# Shaping a minibinder against a heme oxygenase

The starting design is a 66-residue helical minibinder directed at the biliverdin-producing heme oxygenase from Nonlabens. All structures and binding effects described here are computed, and none has been measured.

Target sequence: MSILNRLREETRPAHIDLEQVSGAHRIMDHSITLSQYKKLLQANYHAYAKAESHLSSSQNNSIAAWILADLQAIDPTFTPRSYKPQSATIENQLGIKYVIEGSLLGGAMIAQHIKQCEHLAHLPDQQFYAAGTPQRAMRWRQFMKEMKAVDFSKEQQDKIVNQANETFNWFAQEFNKSR

Starting binder: KKLTIEEAYRLAYEVSKHFPEEDRDIAYYIAFLYVDSSLEELLEFTKKYFPDFYEPFKRAVERLRR

Here is the predicted structure of the unmutated complex.
């Protein structure tokens, strides 16, 4: 079984659980309040910042930095939590990337539904959900091509899948804290 | 002439059937990127950046116009 099939199948329960606690359904049904949206962005900020602290860092194009900009536009007094860089194996980094890079594709759909949310109409264009550049989908396709190009051992695949599941759990933990 | 959210869901679903599961979300990304835009702009973007998605999108757009 390929690493991609394992990732998709073995993380599906954690992915479903995350979607149920994220509160994004309130964007999709257009009912979300500004207070709920701010909490949703705060939980996402902390989850992406924690995840990105395990990656070989680039200060440019940080997903957490996009979310921080959106939060500070809503609440200029928001103070971000600091995350120390972590050392992570290549397999752990791949598991994390699967979760965070794959999550960016849903942003285009969410951005369109945000336009229908009455309580968000006064907000500027959201950088976290910003549709309008091909780079997000290209990042995902490039990541998938790289994963297909490597013949991972079973032990490597286990580590990648385990870390992907743990990363989904980090997100769910942040959303559960903000409930 | 302008793509609606409901049409974007239909378009993405039709296109996604032609791809492995790991690529299916790209169809949704492309379709929703062009909500409230012209179908011609969607096709030009797809041809430029995601050429393997172009013919599936072109055929799905033709069905949508029927």
């Amino acid at each position: 079984m390929s690493i991609l099939n394992r990732l998709r199948e073995e993380t599906r329960p954690a992915h479903i659980d995350l979607e149920q606690v994220s509160g994004a359904h309130r964007i999709m049904d257009h009912s979300i309040t500004l207070s709920q949206y701010k909490k949703l962005l705060q939980a996402n900020y902390h989850a992406y910042a924690k995840a990105e602290s395990h990656l070989s860092s680039s200060q440019n194009n940080s997903i957490a930095a996009w979310i921080l900009a959106d939060l500070q536009a809503i609440d200029p007094t928001f103070t971000p939590r600091s995350y120390k860089p972590q050392s992570a194996t290549i397999e752990n980094q791949l598991g994390i990337k699967y979760v965070i890079e794959g999550s960016l594709l849903g942003g285009a759909m969410i951005a369109q539904h945000i336009k229908q949310c009455e309580h968000l109409a006064h907000l500027p264009d959201q950088q976290f959900y910003a549709a309008g550049t091909p780079q997000r989908a290209m990042r995902w396709r490039q990541f998938m091509k790289e994963m297909k190009a490597v013949d991972f051992s079973k032990e490597q695949q286990d580590k990648i899948v385990n870390q992907a599941n743990e990363t989904f759990n980090w997100f769910a933990q942040e959303f559960n804290k903000s409930r | 002439k302008k793509l609606t959210i409901e049409e974007a869901y239909r378009l993405a679903y039709e296109v996604s059937k032609h791809f492995p599961e790991e690529d299916r979300d790209i169809a949704y990304y492309i379709a929703f990127l062009y909500v409230d835009s012209s179908l011609e702009e969607l096709l030009e973007f797809t041809k430029k950046y995601f050429p393997d998605f172009y013919e599936p999108f072109k055929r799905a757009v033709e069905r949508l116009r029927r």

The binder's second helix supplies most of the interface. Its acidic end meets target Arg8, Arg141 and Lys148, while its aromatic side chains lie against target Leu105, Ala108 and Met109. The first helix reaches target Gln112 and His113, and the binder's later segments cover the stretch from target Pro134 to Arg141.

Each variant is built on, and compared with, the best design so far, called the baseline.

## The charged contacts

The first variant has serine in place of Asp23, which forms a salt bridge with target Arg141, and leucine in place of Tyr49, which rests on target Pro134 and Met138. Computed binding goes down sharply. Ser23 holds the arginine through a hydrogen bond only, and Leu49 no longer reaches the methionine. Either loss could be responsible.

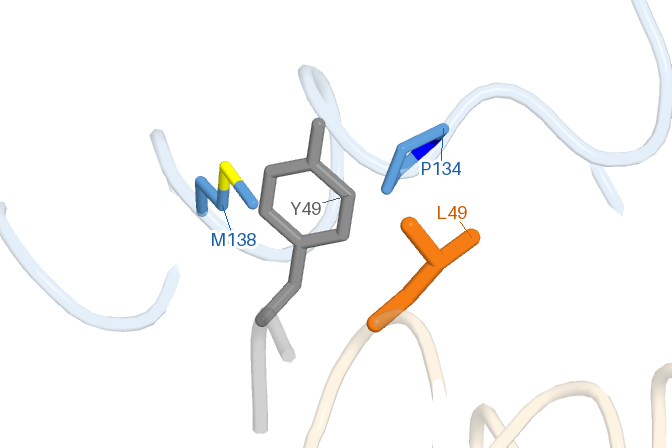
Leucine in place of Tyr49 near target Pro134 and Met138, with the old side chain gray, the new one orange and target residues blue. These views use one predicted model apiece and draw its polar contacts as dashes; the text counts only contacts that most of the models share.

Serine in place of Asp52, in the fourth helix, changes another salt-bridge partner of target Arg141. This variant ranks worse. Ser52 finds no lasting contact, the binder shifts, and its Tyr9 leaves the target. A short, neutral side chain probably cannot replace the carboxylate's attraction to arginine.

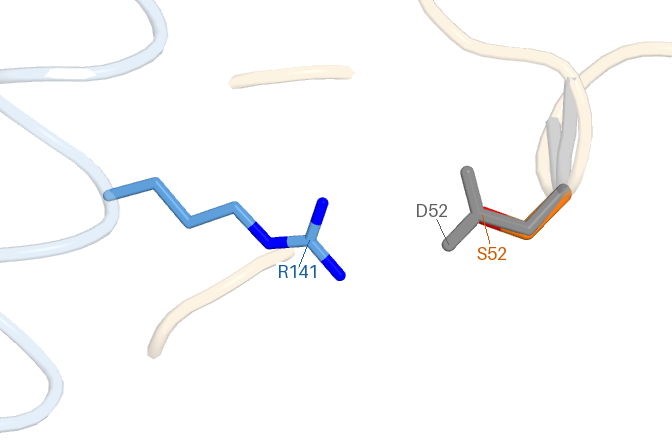
Serine in place of Asp52 near target Arg141, with the old binder laid onto the new pose.

Next comes lysine in place of Glu22, which pairs with target Arg8 and Lys148 and packs against target Leu4 and Met144. Computed binding goes down steeply, and the binder cannot be placed with confidence. Repulsion from the two basic residues is a plausible cause.

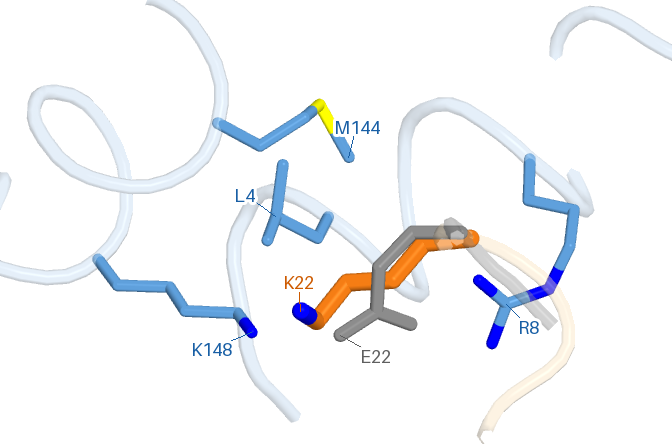
Lysine in place of Glu22 among target Leu4, Arg8, Met144 and Lys148, with the variant laid onto the earlier pose.

## The first helix and the central face

Threonine in place of Tyr9 removes a ring that lies on target Met109 and hydrogen-bonds to target His113. The variant ranks better and becomes the baseline. Thr9 has no stable partner, but the binder moves, bringing its Glu21 to target Ser2, Leu4 and Lys148. The gain may come from this repositioning, since the contacts at position 9 do not explain it.

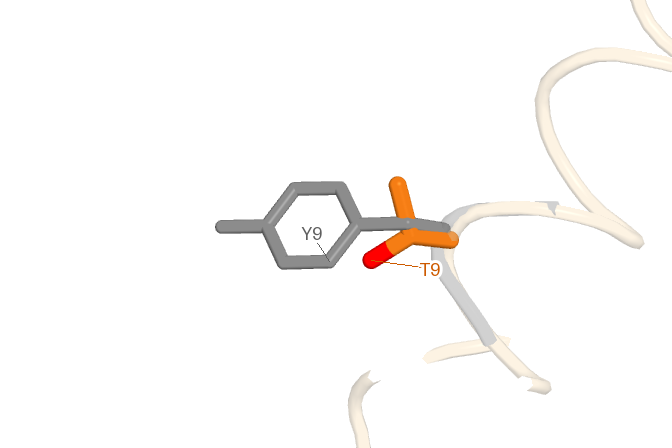
Threonine in place of Tyr9, with the old binder laid onto the new pose and no target residue close enough to draw.

In this pose, Asp25 forms a salt bridge with target Arg8 and a hydrogen bond with target Trp140, while Ile26 touches target Ala137 and Arg141. With glycine in place of Asp25 and valine in place of Ile26, computed binding is essentially unchanged, and the baseline stays. Val26 keeps the same partners and Gly25 only grazes target Leu105. Renewed contacts from binder Ile5, Glu21 and Glu22 may offset the losses.

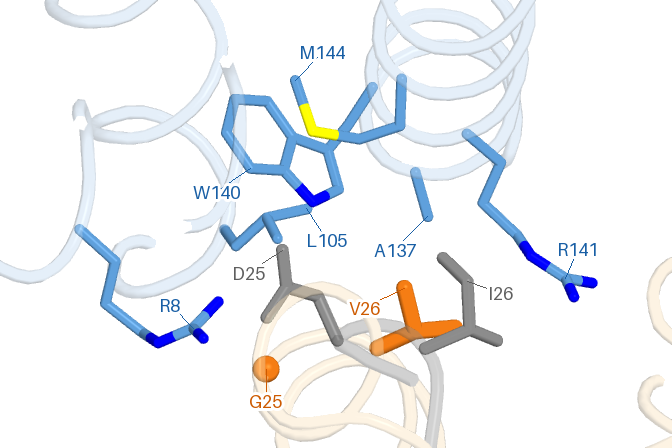
Glycine in place of Asp25 and valine in place of Ile26, with target Arg8, Leu105, Ala137, Trp140 and Arg141.

Glutamate in place of Tyr29 alters a residue that packs against target Leu105, Thr133 and Ala137 and bonds to the Thr133 backbone. The result ranks far worse. In a shifted pose, Glu29 hydrogen-bonds to the backbone of target Gly106 and Ala108 but has no salt bridge. In this setting, those bonds may not repay the lost ring and the cost of taking a charge out of water.

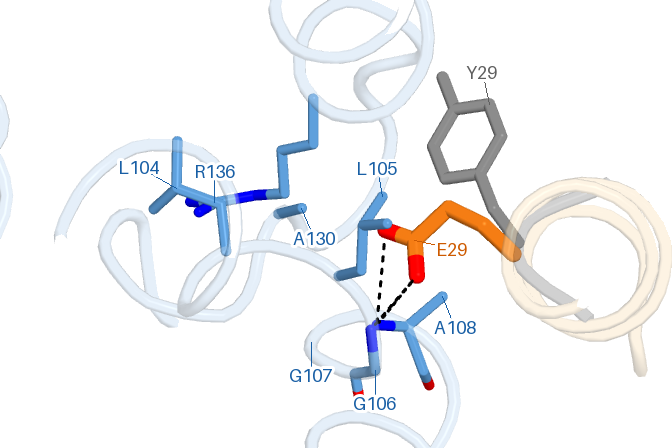
Glutamate in place of Tyr29 near target Gly106, Ala108 and Arg136, with the old binder laid onto the new pose.

## The flanks of the second helix

One variant combines asparagine in place of Glu22, now paired with target Lys148, and glycine in place of Phe45, which sits on target Pro134. Computed binding goes down a long way. The binder shifts, Asn22 hydrogen-bonds to target Asn5 and Arg8, and Gly45 loses touch with the target. Glycine also tends to destabilize helices, but the two effects cannot be separated.

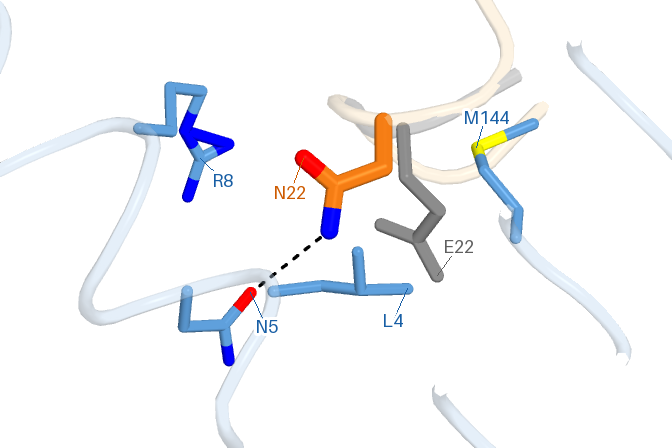
Asparagine in place of Glu22 near target Leu4, Asn5, Arg8 and Met144, with the old binder laid onto the new pose.

Binder Leu33 touches target Ala108, and the loop residue Phe50 covers target Ala137 and Met138. Methionine in place of each gives a variant that ranks much worse. Met33 lies against target Gly132 and Thr133, while Met50 keeps the old partners and adds target Arg141. The new contacts offer no clear explanation, though flexible methionines may pack less firmly.

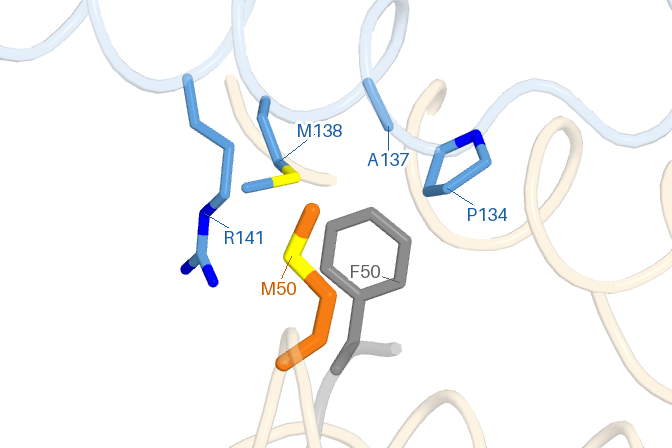
Methionine in place of Phe50 beside target Pro134, Ala137, Met138 and Arg141.

Methionine in place of Phe45 changes only the third-helix residue resting on target Pro134. Computed binding goes down markedly. Met45 makes no persistent contact, and the pose shifts. Aromatic rings stack well against proline, so hydrophobic character alone is probably insufficient here.

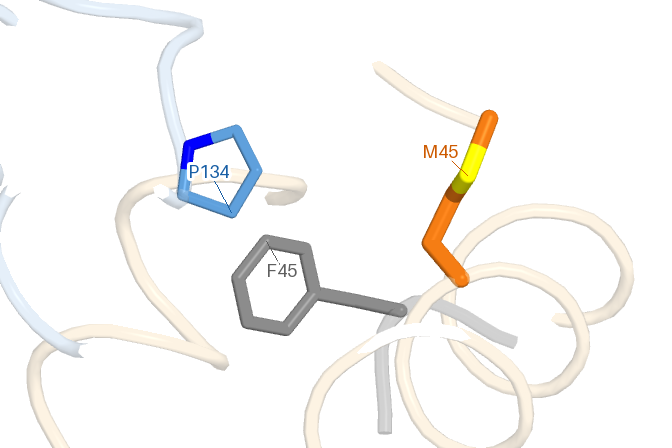
Methionine in place of Phe45 near target Pro134.

Tryptophan in place of Phe53 enlarges a fourth-helix ring that lies against target Arg141. It ranks far worse, with no reliable docking position. The indole may be too bulky, although contacts cannot settle this without a dependable pose.

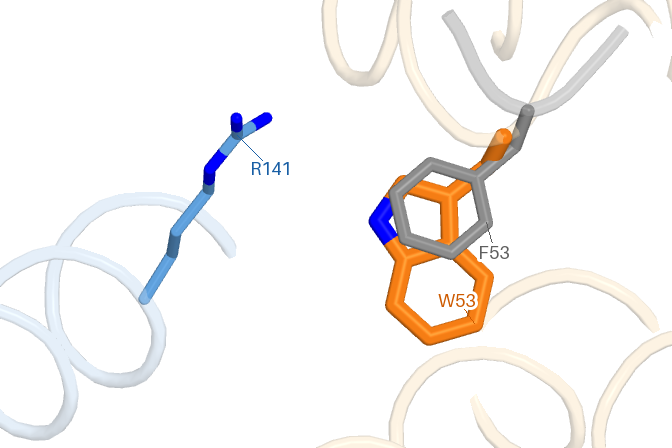
Tryptophan in place of Phe53 near target Arg141.

Lysine in place of Glu22 is tried again, now on the Thr9 baseline, where the glutamate pairs with target Lys148 and touches target Met144 and Lys145. Once more computed binding goes down heavily. The binder adopts a different pose, with Lys22 at target Gln112, consistent with a positive charge being driven from the basic patch.

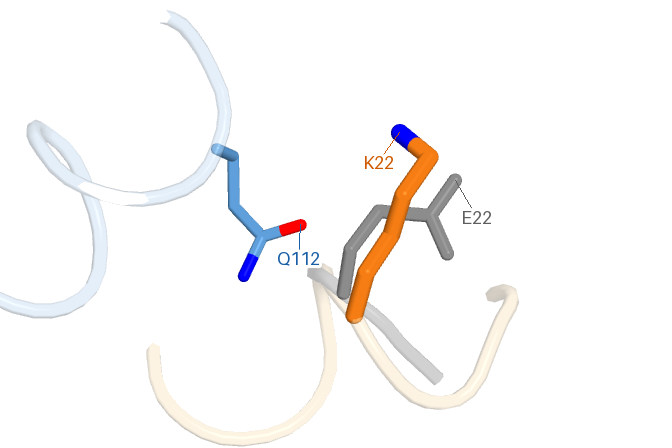
Lysine in place of Glu22 near target Gln112, with the old binder laid onto the new pose.

## Around the target's glycine turn

Isoleucine in place of Phe32, which only brushes target Met109, is paired with alanine in place of Asp52, the partner of target Arg141. Together they rank far worse. Ile32 packs against target Ala108 and Met109, but Ala52 gives up the salt bridge. That loss probably contributes, as it appears to with Ser52, though the isoleucine may share the blame.

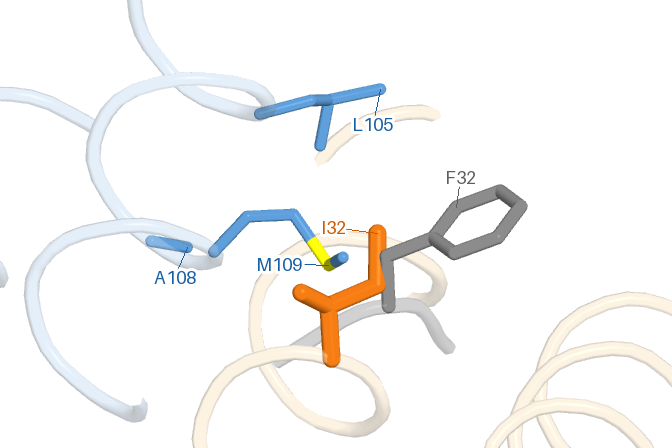
Isoleucine in place of Phe32 beside target Leu105, Ala108 and Met109.

Another variant has tyrosine in place of Asp25, which contacts target Arg8 and Trp140, and histidine in place of Tyr29, which spans target Leu105, Thr133 and Ala137. Computed binding goes down substantially. The pose shifts, leaving Tyr25 on target Leu105 and His29 on target Ala137. Neither keeps its predecessor's polar bonds, which may account for the drop.

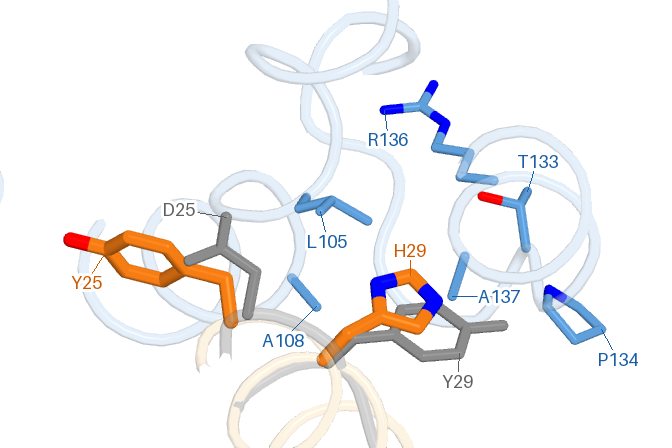
Tyrosine in place of Asp25 and histidine in place of Tyr29 near target Leu105, Thr133 and Ala137, with the old binder laid onto the new pose.

Glutamate in place of Tyr29 returns, accompanied by glycine in place of Phe32. The old rings again lie against target Leu105, Thr133 and Ala137 and, lightly, target Met109. This variant ranks better, and both substitutions enter the baseline.

The binder shifts, and Glu29 now hydrogen-bonds to the backbone of target Gly106, Gly107 and Ala108, bonds to target Thr133 and forms a salt bridge with target Arg136. Gly32 makes a backbone hydrogen bond with target Gln112, and Thr9 reaches target His113. Since Glu29 alone ranks far worse, removing the neighboring ring probably lets the carboxylate settle where it is better satisfied. Gly32 is never tested alone.

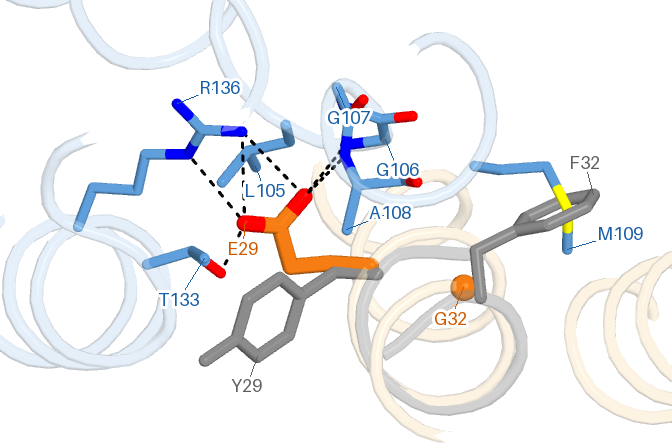
Glutamate in place of Tyr29 and glycine in place of Phe32 near target Gly106, Gly107, Ala108, Thr133 and Arg136, with the old binder laid onto the new pose.

Glycine in place of Asp25 is now tried by itself. Here the aspartate has no salt bridge: it touches target Leu105, and its backbone bonds to that of target Gly106. Computed binding goes up, making this the baseline. Gly25 keeps the backbone bond, and binder Ile26 takes up the contact with Leu105. Removing an unpaired charge beside a leucine likely helps, whereas the earlier Gly25 variant sacrificed a salt bridge.

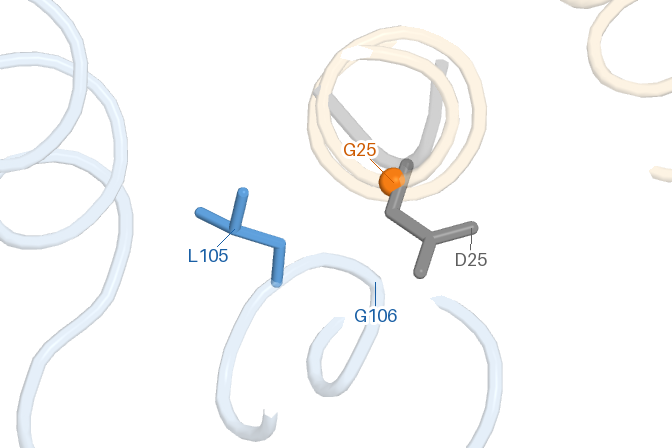
Glycine in place of Asp25 beside target Leu105 and Gly106.

## The proline contact and the basic patch

Valine in place of Phe45 shortens the side chain that still covers target Pro134. The variant ranks much worse. Val45 has no steady contact, and binder Thr9 and Glu29 lose their hydrogen bonds to target His113 and Thr133, respectively. As with methionine, the ring's fit against proline seems hard to replace.

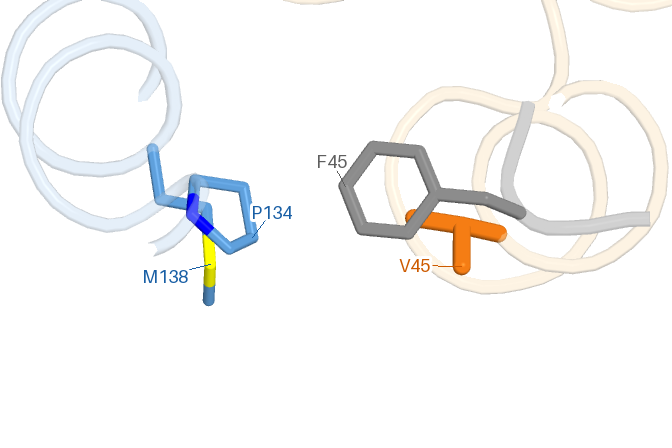
Valine in place of Phe45 near target Pro134 and Met138.

Glutamine in place of Glu22 neutralizes a residue that now pairs with target Arg8 and contacts target Trp140. Computed binding stays about level, so the baseline is kept. Gln22 retains the backbone bond to Trp140, packs against Arg8, and hydrogen-bonds to target Tyr98 and the backbone of target Leu4. These contacts may compensate for the missing salt bridge.

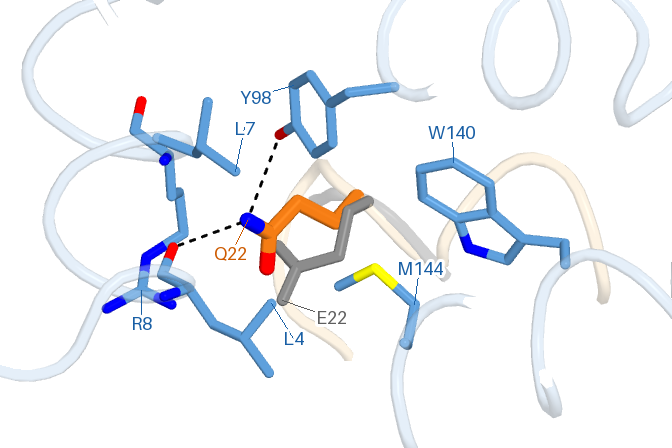
Glutamine in place of Glu22 among target Leu4, Arg8, Tyr98, Trp140 and Met144.

## What this target favors

The best design overall carries Thr9, Gly25, Glu29 and Gly32. It ranks far better than the starting design, and its interface is predicted with confidence.

Final binder: KKLTIEEATRLAYEVSKHFPEEDRGIAYEIAGLYVDSSLEELLEFTKKYFPDFYEPFKRAVERLRR

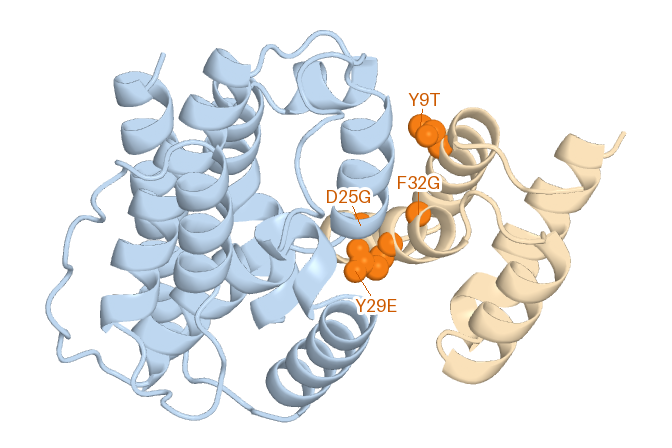
The whole final complex, with the target pale blue, the binder pale orange and side chains that differ from the start as orange spheres.

At the center, the predictions favor glutamate at binder position 29, reaching the target backbone from Gly106 to Ala108 along with target Arg136, when position 32 is glycine. In that arrangement, glycine also suits position 25, and threonine at position 9 bonds to target His113.

On the flanks, they favor phenylalanine at position 45 against target Pro134, aspartate at 52 against target Arg141, and glutamate or glutamine at 22 near target Arg8 and Trp140. Binder Asp23, Leu33, Tyr49 and Phe50 are reasonable to keep, though each is changed only as part of a pair.

The predictions argue against lysine at position 22, tryptophan at 53, losing the ring at 45 or the charge at 52, and introducing Glu29 while Phe32 remains.